# Fitting a minibinder to the sheet of a SnoaL-like protein

A β-sheet surface poses a mixed chemical problem: a binder must cover nonpolar patches while accommodating the polar groups among them. On this target, a SnoaL-like domain-containing protein from the Terrabacteria group, alanines and isoleucines share the strands with histidines and charges of both signs.

Target sequence: MDQKEKIIEHYFQLSDIASKNDNALNQIINLFANNAIVKGANGIISNNHEAIVKFFKDFFKDNKELHHICHVFIKDNKYEAEWAVAGRKMSGKIFALHGFDIYKFNDQNKITFLQVKTAK

Starting binder, 63 residues: MKIVKLIDTETDKVVEEVEVADSFDFDNERIRKSLLRLLRSDFGADSRYAVEFPDGRRIPLKN

The binder meets this surface with its second strand, a loop and its first helix. All structures and outcomes described here are model predictions, and none comes from an experiment.

## 1. R30->Y

What happens when an arginine in the binder's helix becomes tyrosine? The design comes out ahead in the prediction and becomes the working design.

R30 lies against target I69, C70 and H71 and forms a salt bridge with E82. Tyrosine gives up that bridge and the C70 contact, resting on I69, H71 and E82. This patch may suit an uncharged packing group better than a flexible, charged one. Elsewhere, binder E16 gains a salt bridge with target R88.

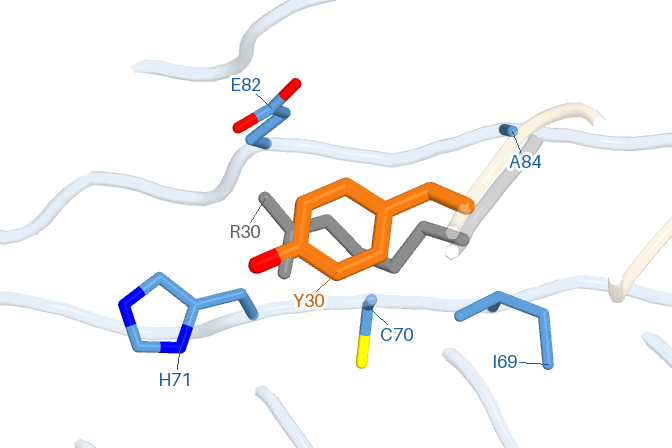
R30->Y, with the old side chain gray, the new one orange, and target I69, H71 and E82 blue. In every panel, a dashed line is a polar contact in that particular model; a bond that most other predictions lack is treated as absent in the text.

## 2. E19->G

How does the second strand respond to losing a glutamate side chain? The design falls behind in the prediction, so E19 stays.

Binder E19 packs against target K93, pairs with its charge and makes a backbone hydrogen bond to A96. Glycine only grazes A96. Losing the salt bridge probably matters, and glycine's flexibility may also loosen the pairing between strands.

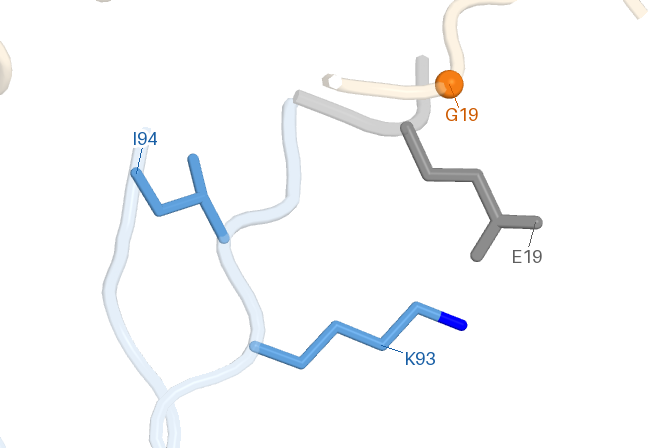
E19->G beside target K93 and I94.

## 3. K33->E

What does reversing a charge on the helix do? It puts the design behind in the prediction, and the edit is dropped.

Both lysine and glutamate lean on target I69, so the contacts do not explain the difference.

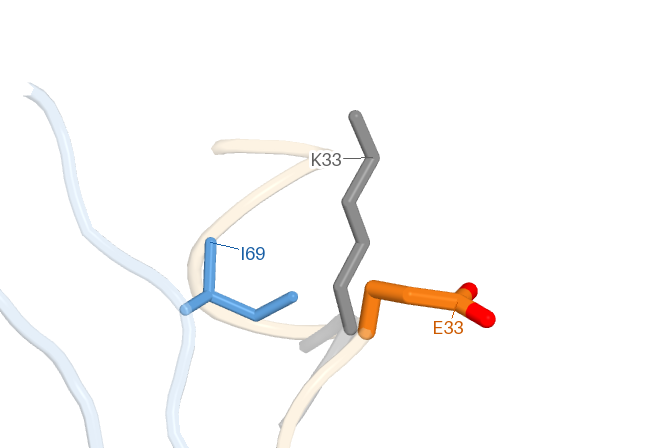
K33->E beside target I69.

## 4. S34->A/R37->E

What if a helix serine loses its hydroxyl while a nearby arginine turns acidic? The pair comes out behind in the prediction, and neither edit is kept.

Alanine touches target A84 and V85 just as serine does. At binder position 37, glutamate retains arginine's contact with target H67 but loses I69. That makes R37->E the likelier cause, though this design cannot separate the two.

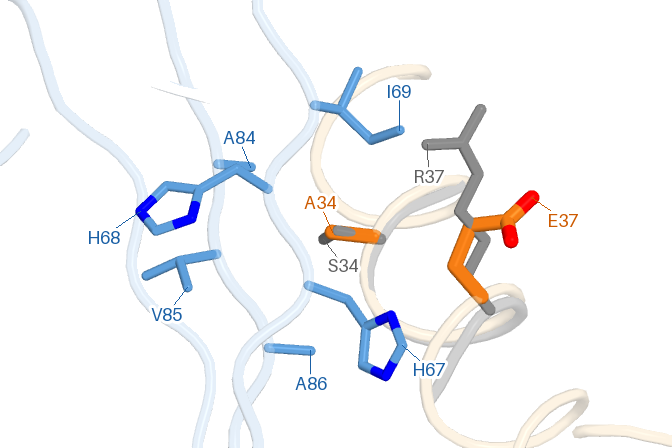
S34->A/R37->E with target H67, I69, A84 and V85.

## 5. F24->I/S34->A

How does the same alanine fare alongside an isoleucine in the loop? In the prediction this pair comes out ahead, and both edits enter the working design.

Binder F24 has no lasting contact with the target, whereas I24 reaches F95 and A96. Binder A34 adds target A86 to A84 and V85, a nonpolar patch suited to a methyl group.

The surroundings shift too. Target I94 trades its contacts with binder E16 and V18 for packing with V20 and a backbone hydrogen bond with A21. Binder N28 gains a hydrogen bond to target H98, while E16 loses its bridge to target R88. Better nonpolar packing is a plausible reason, but neither edit can take the credit alone.

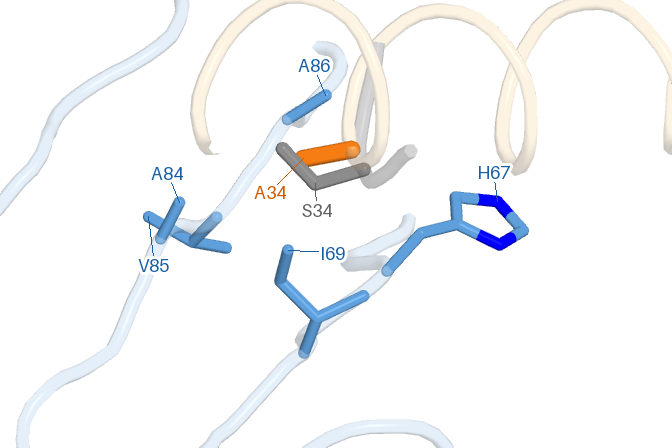
S34->A with target A84, V85 and A86.

## 6. Y30->F/A34->G

What follows from trimming a hydroxyl and a methyl group off the helix? The design lands far behind in the prediction and is set aside.

In the working design, Y30 now spans target I69, E82, W83, A84 and H98, of which phenylalanine keeps only E82 and H98. Glycine gives up alanine's seat on target A84, V85 and A86, merely brushing I69 and A86. Both sites lose packing, and glycine may also destabilize the helix, so the cost could be shared.

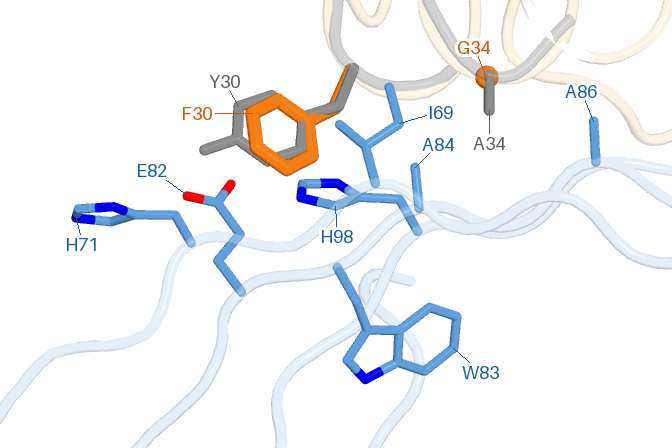
Y30->F/A34->G with target I69, E82, A84, A86 and H98.

## 7. A34->I

What about a larger side chain at position 34? Isoleucine comes out behind in the prediction, and alanine remains.

The new residue adds target H67, H68 and I69 to alanine's contacts, and binder Y30 gains a hydrogen bond to target E82. However, binder L35 loses target A86. The branched side chain may wedge the helix out of position: touching more residues need not mean fitting better.

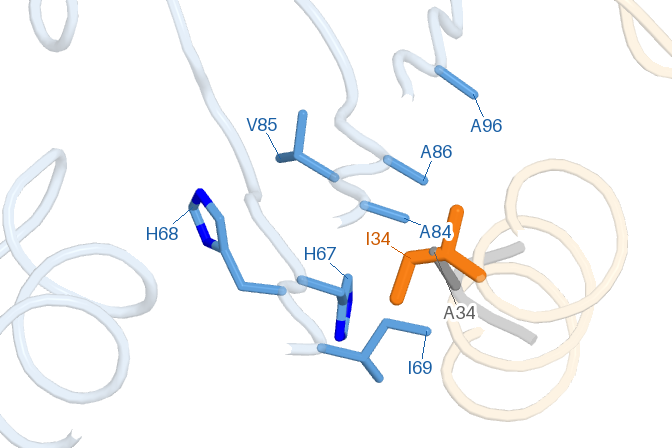
A34->I among target H67, H68, I69, A84, V85 and A86.

## 8. D42->E

Does lengthening an acidic side chain on the helix matter? The prediction is about level, and the working design keeps D42.

Either acid bridges to target R88 while sitting near the like charge of E65, so the electrostatic compromise appears unchanged. Binder R37 gains a salt bridge with target D16, and binder L38 a contact with target E65, without evident benefit.

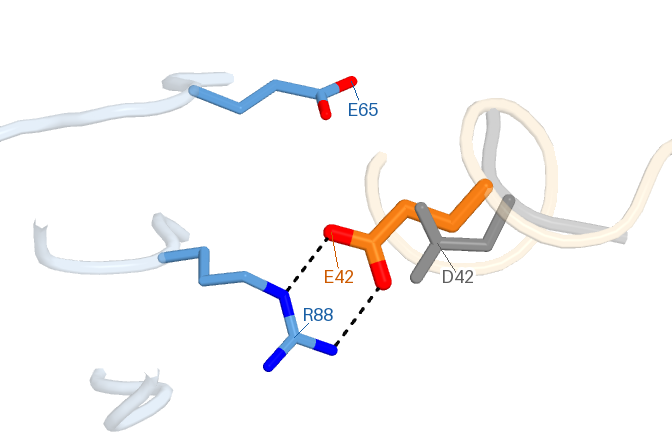
D42->E with target E65 and R88.

## 9. L6->F/I31->L

What comes of a ring in the first strand and a differently branched residue in the helix? Together they leave the design behind in the prediction, and both are discarded.

Binder position 6 makes no stable target contact either way, and leucine at 31 meets the same target A96, L97 and H98 as isoleucine. The contacts leave this result unexplained, and either edit could be responsible.

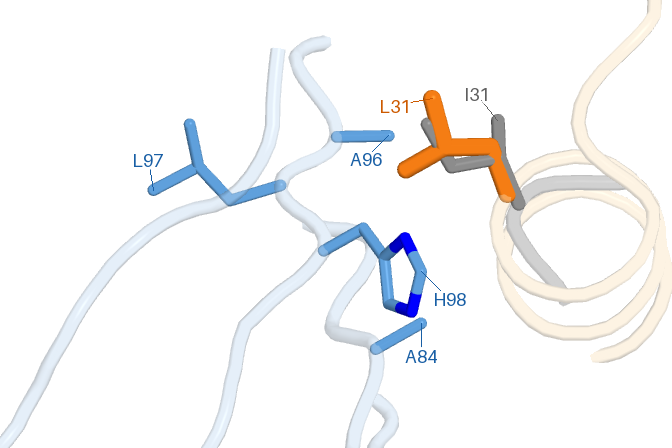
I31->L against target A96, L97 and H98.

## 10. L38->N

How does a polar amide compare with leucine on the helix? It comes out far behind in the prediction, so L38 stays.

Leucine covers target H67, A86, G87 and I94. Asparagine hydrogen-bonds to H67 and the E65 backbone but loses G87 and I94. Burying an amide means stripping away its water, and the new bonds probably cannot repay both that cost and the lost packing. Contacts gained by binder V18 and E19, with target I94 and K93 respectively, do not rescue the design.

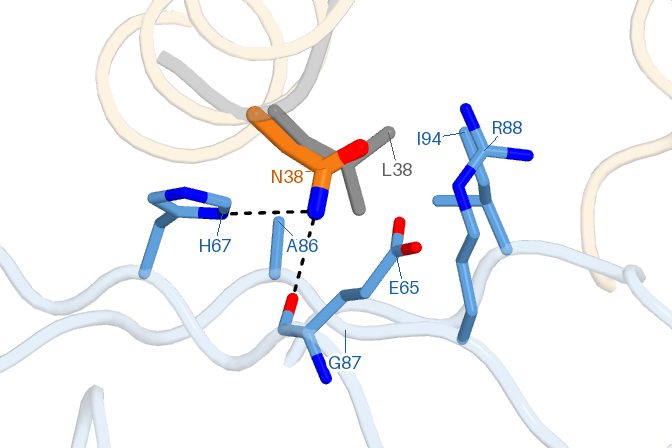
L38->N with target E65, H67, A86, G87 and I94.

## 11. V18->S

What does a polar residue do on the second strand? The design roughly ties in the prediction and is not carried forward.

Valine only skims target I94 here. Serine rests against it and hydrogen-bonds to target R88, while binder E19 gains a salt bridge to target K93 and a backbone bond to I94. Serine's weaker preference for strands may offset these gains.

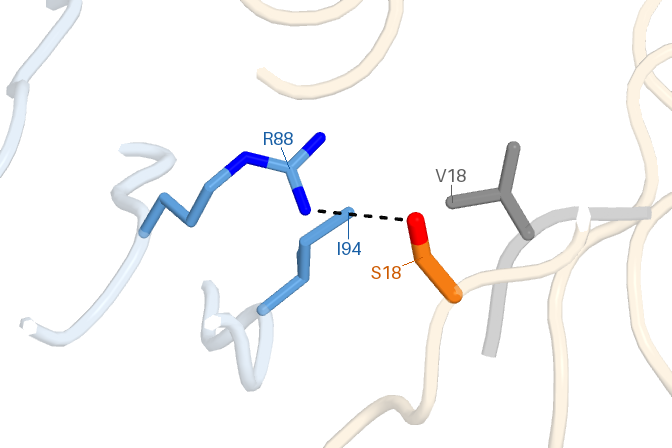
V18->S beside target R88 and I94.

## 12. Y30->V

What changes when the helix tyrosine shrinks to valine? The prediction hardly moves, and Y30 is retained.

Valine keeps target I69, A84 and H98 while losing E82 and W83. A ring therefore seems optional, and covering I69 and A84 with an uncharged group may matter more. Those are among the contacts that phenylalanine loses in design 6.

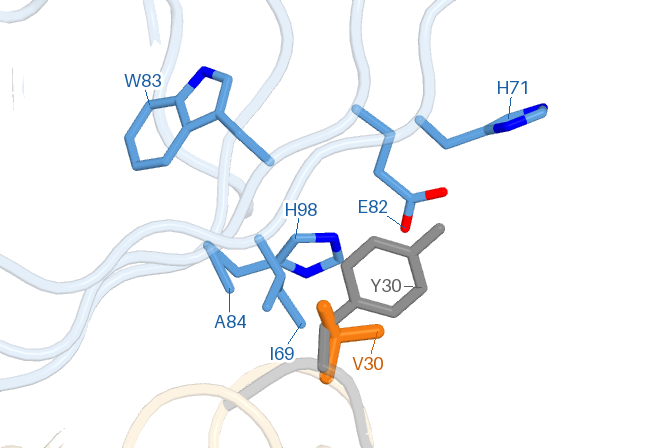
Y30->V with target I69, E82, W83, A84 and H98.

## 13. I31->F

How does an aromatic ring fare at the next helix position? It comes out ahead in the prediction and joins the working design.

Isoleucine touches target A96, L97 and H98, but phenylalanine touches only A96. Binder E16 regains its bridge to target R88, and E16 and V18 return to target I94 in place of V20 and A21. Binder I24 loses target F95. The ring's own contacts do not explain the gain, which may come from how the strand resettles.

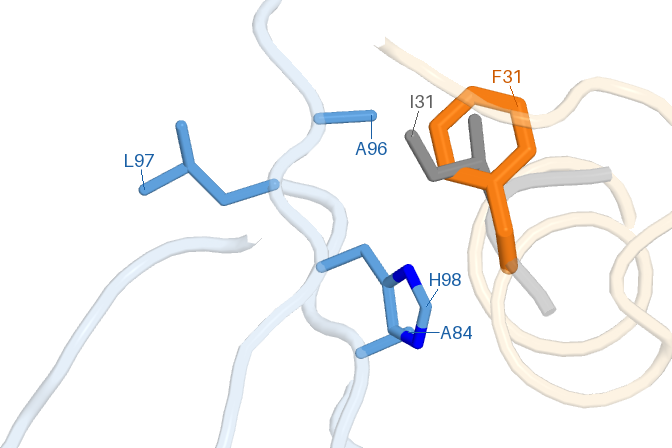
I31->F near target A96, L97 and H98.

## 14. E16->T

What if the strand's glutamate at 16 becomes threonine? The two designs run about even in the prediction, and E16 stays.

Threonine loses the salt bridge to target R88 and most of the contact with I94. In the binder's loop, A21 and D22 engage target K120 as S23 stops packing against it, and I24 reaches target H98. Either these contacts compensate or the bridge contributes little.

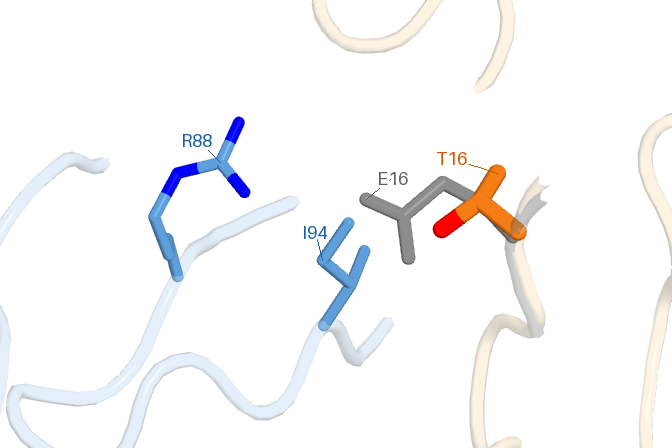
E16->T beside target R88 and I94.

## 15. A21->P

What does proline do where the strand gives way to the loop? The prediction puts it ahead, and it enters the working design.

Binder A21 has no persistent target contact at this stage, while proline rests on target L97. Its ring offers nonpolar surface and restricts the backbone, which may hold the loop in a suitable shape.

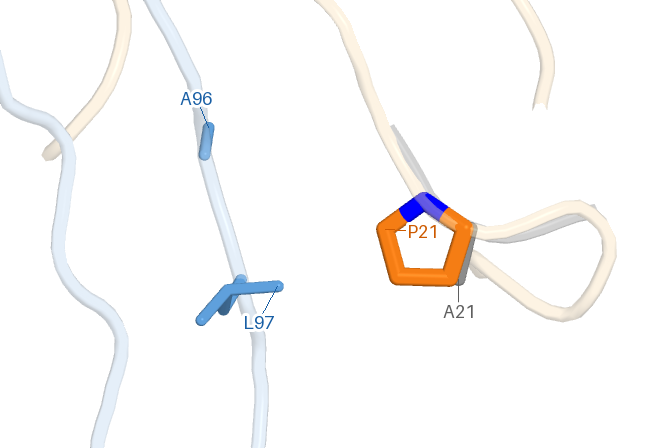
A21->P beside target A96 and L97.

## 16. S23->G

How does glycine fare farther along the loop? The design comes out about level in the prediction, and serine is kept.

Binder S23 hydrogen-bonds to the backbone of target A119 and lies against K120. Glycine scarcely reaches either, but binder P21 picks up K120, perhaps making up the difference.

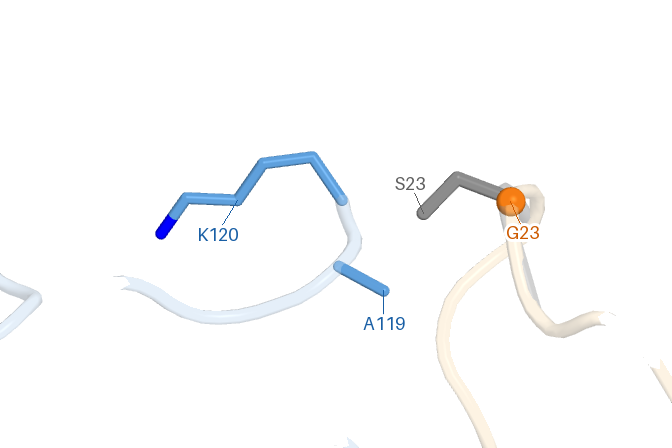
S23->G beside target A119 and K120.

## What this target wants from a binder

The best design carries A21->P/F24->I/R30->Y/I31->F/S34->A. It comes out far ahead of the starting binder in the prediction, with a confidently modelled interface.

Its sequence: MKIVKLIDTETDKVVEEVEVPDSIDFDNEYFRKALLRLLRSDFGADSRYAVEFPDGRRIPLKN

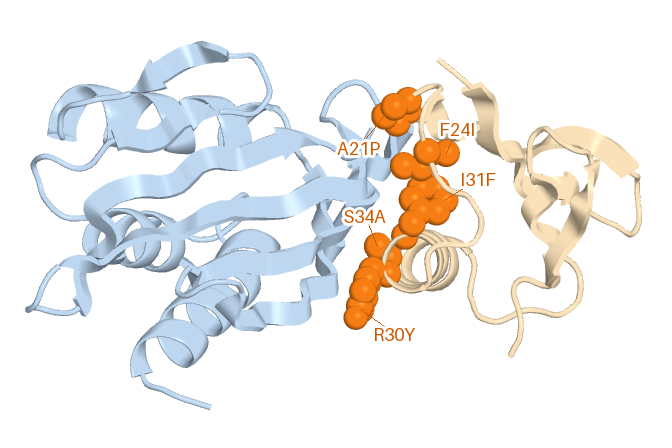
The final complex, with the target pale blue, the binder pale orange and side chains that differ from the start as orange spheres.

The predictions favor a helix with a largely nonpolar face toward the sheet. That means leucine at binder position 38 over target A86, G87 and I94, a small residue such as alanine at 34 over A84 and V85, phenylalanine at 31 by A96, and tyrosine or valine at 30 against I69.

Beside the helix, they favor glutamate at binder position 19, pairing with target K93 while its backbone bonds to the target's strand. In the loop they favor proline at 21 and, tested only together with A34, isoleucine at 24. Binder positions 16, 18, 23 and 42 tolerate the alternatives tried.

They disfavor asparagine at 38, isoleucine's bulk at 34, glycine at 19 and glutamate at 33. R37->E, Y30->F/A34->G and L6->F/I31->L also deserve caution, though that evidence comes only from paired edits. Extra contacts or hydrogen bonds seem to be poor compensation for disturbing the helix's close nonpolar fit.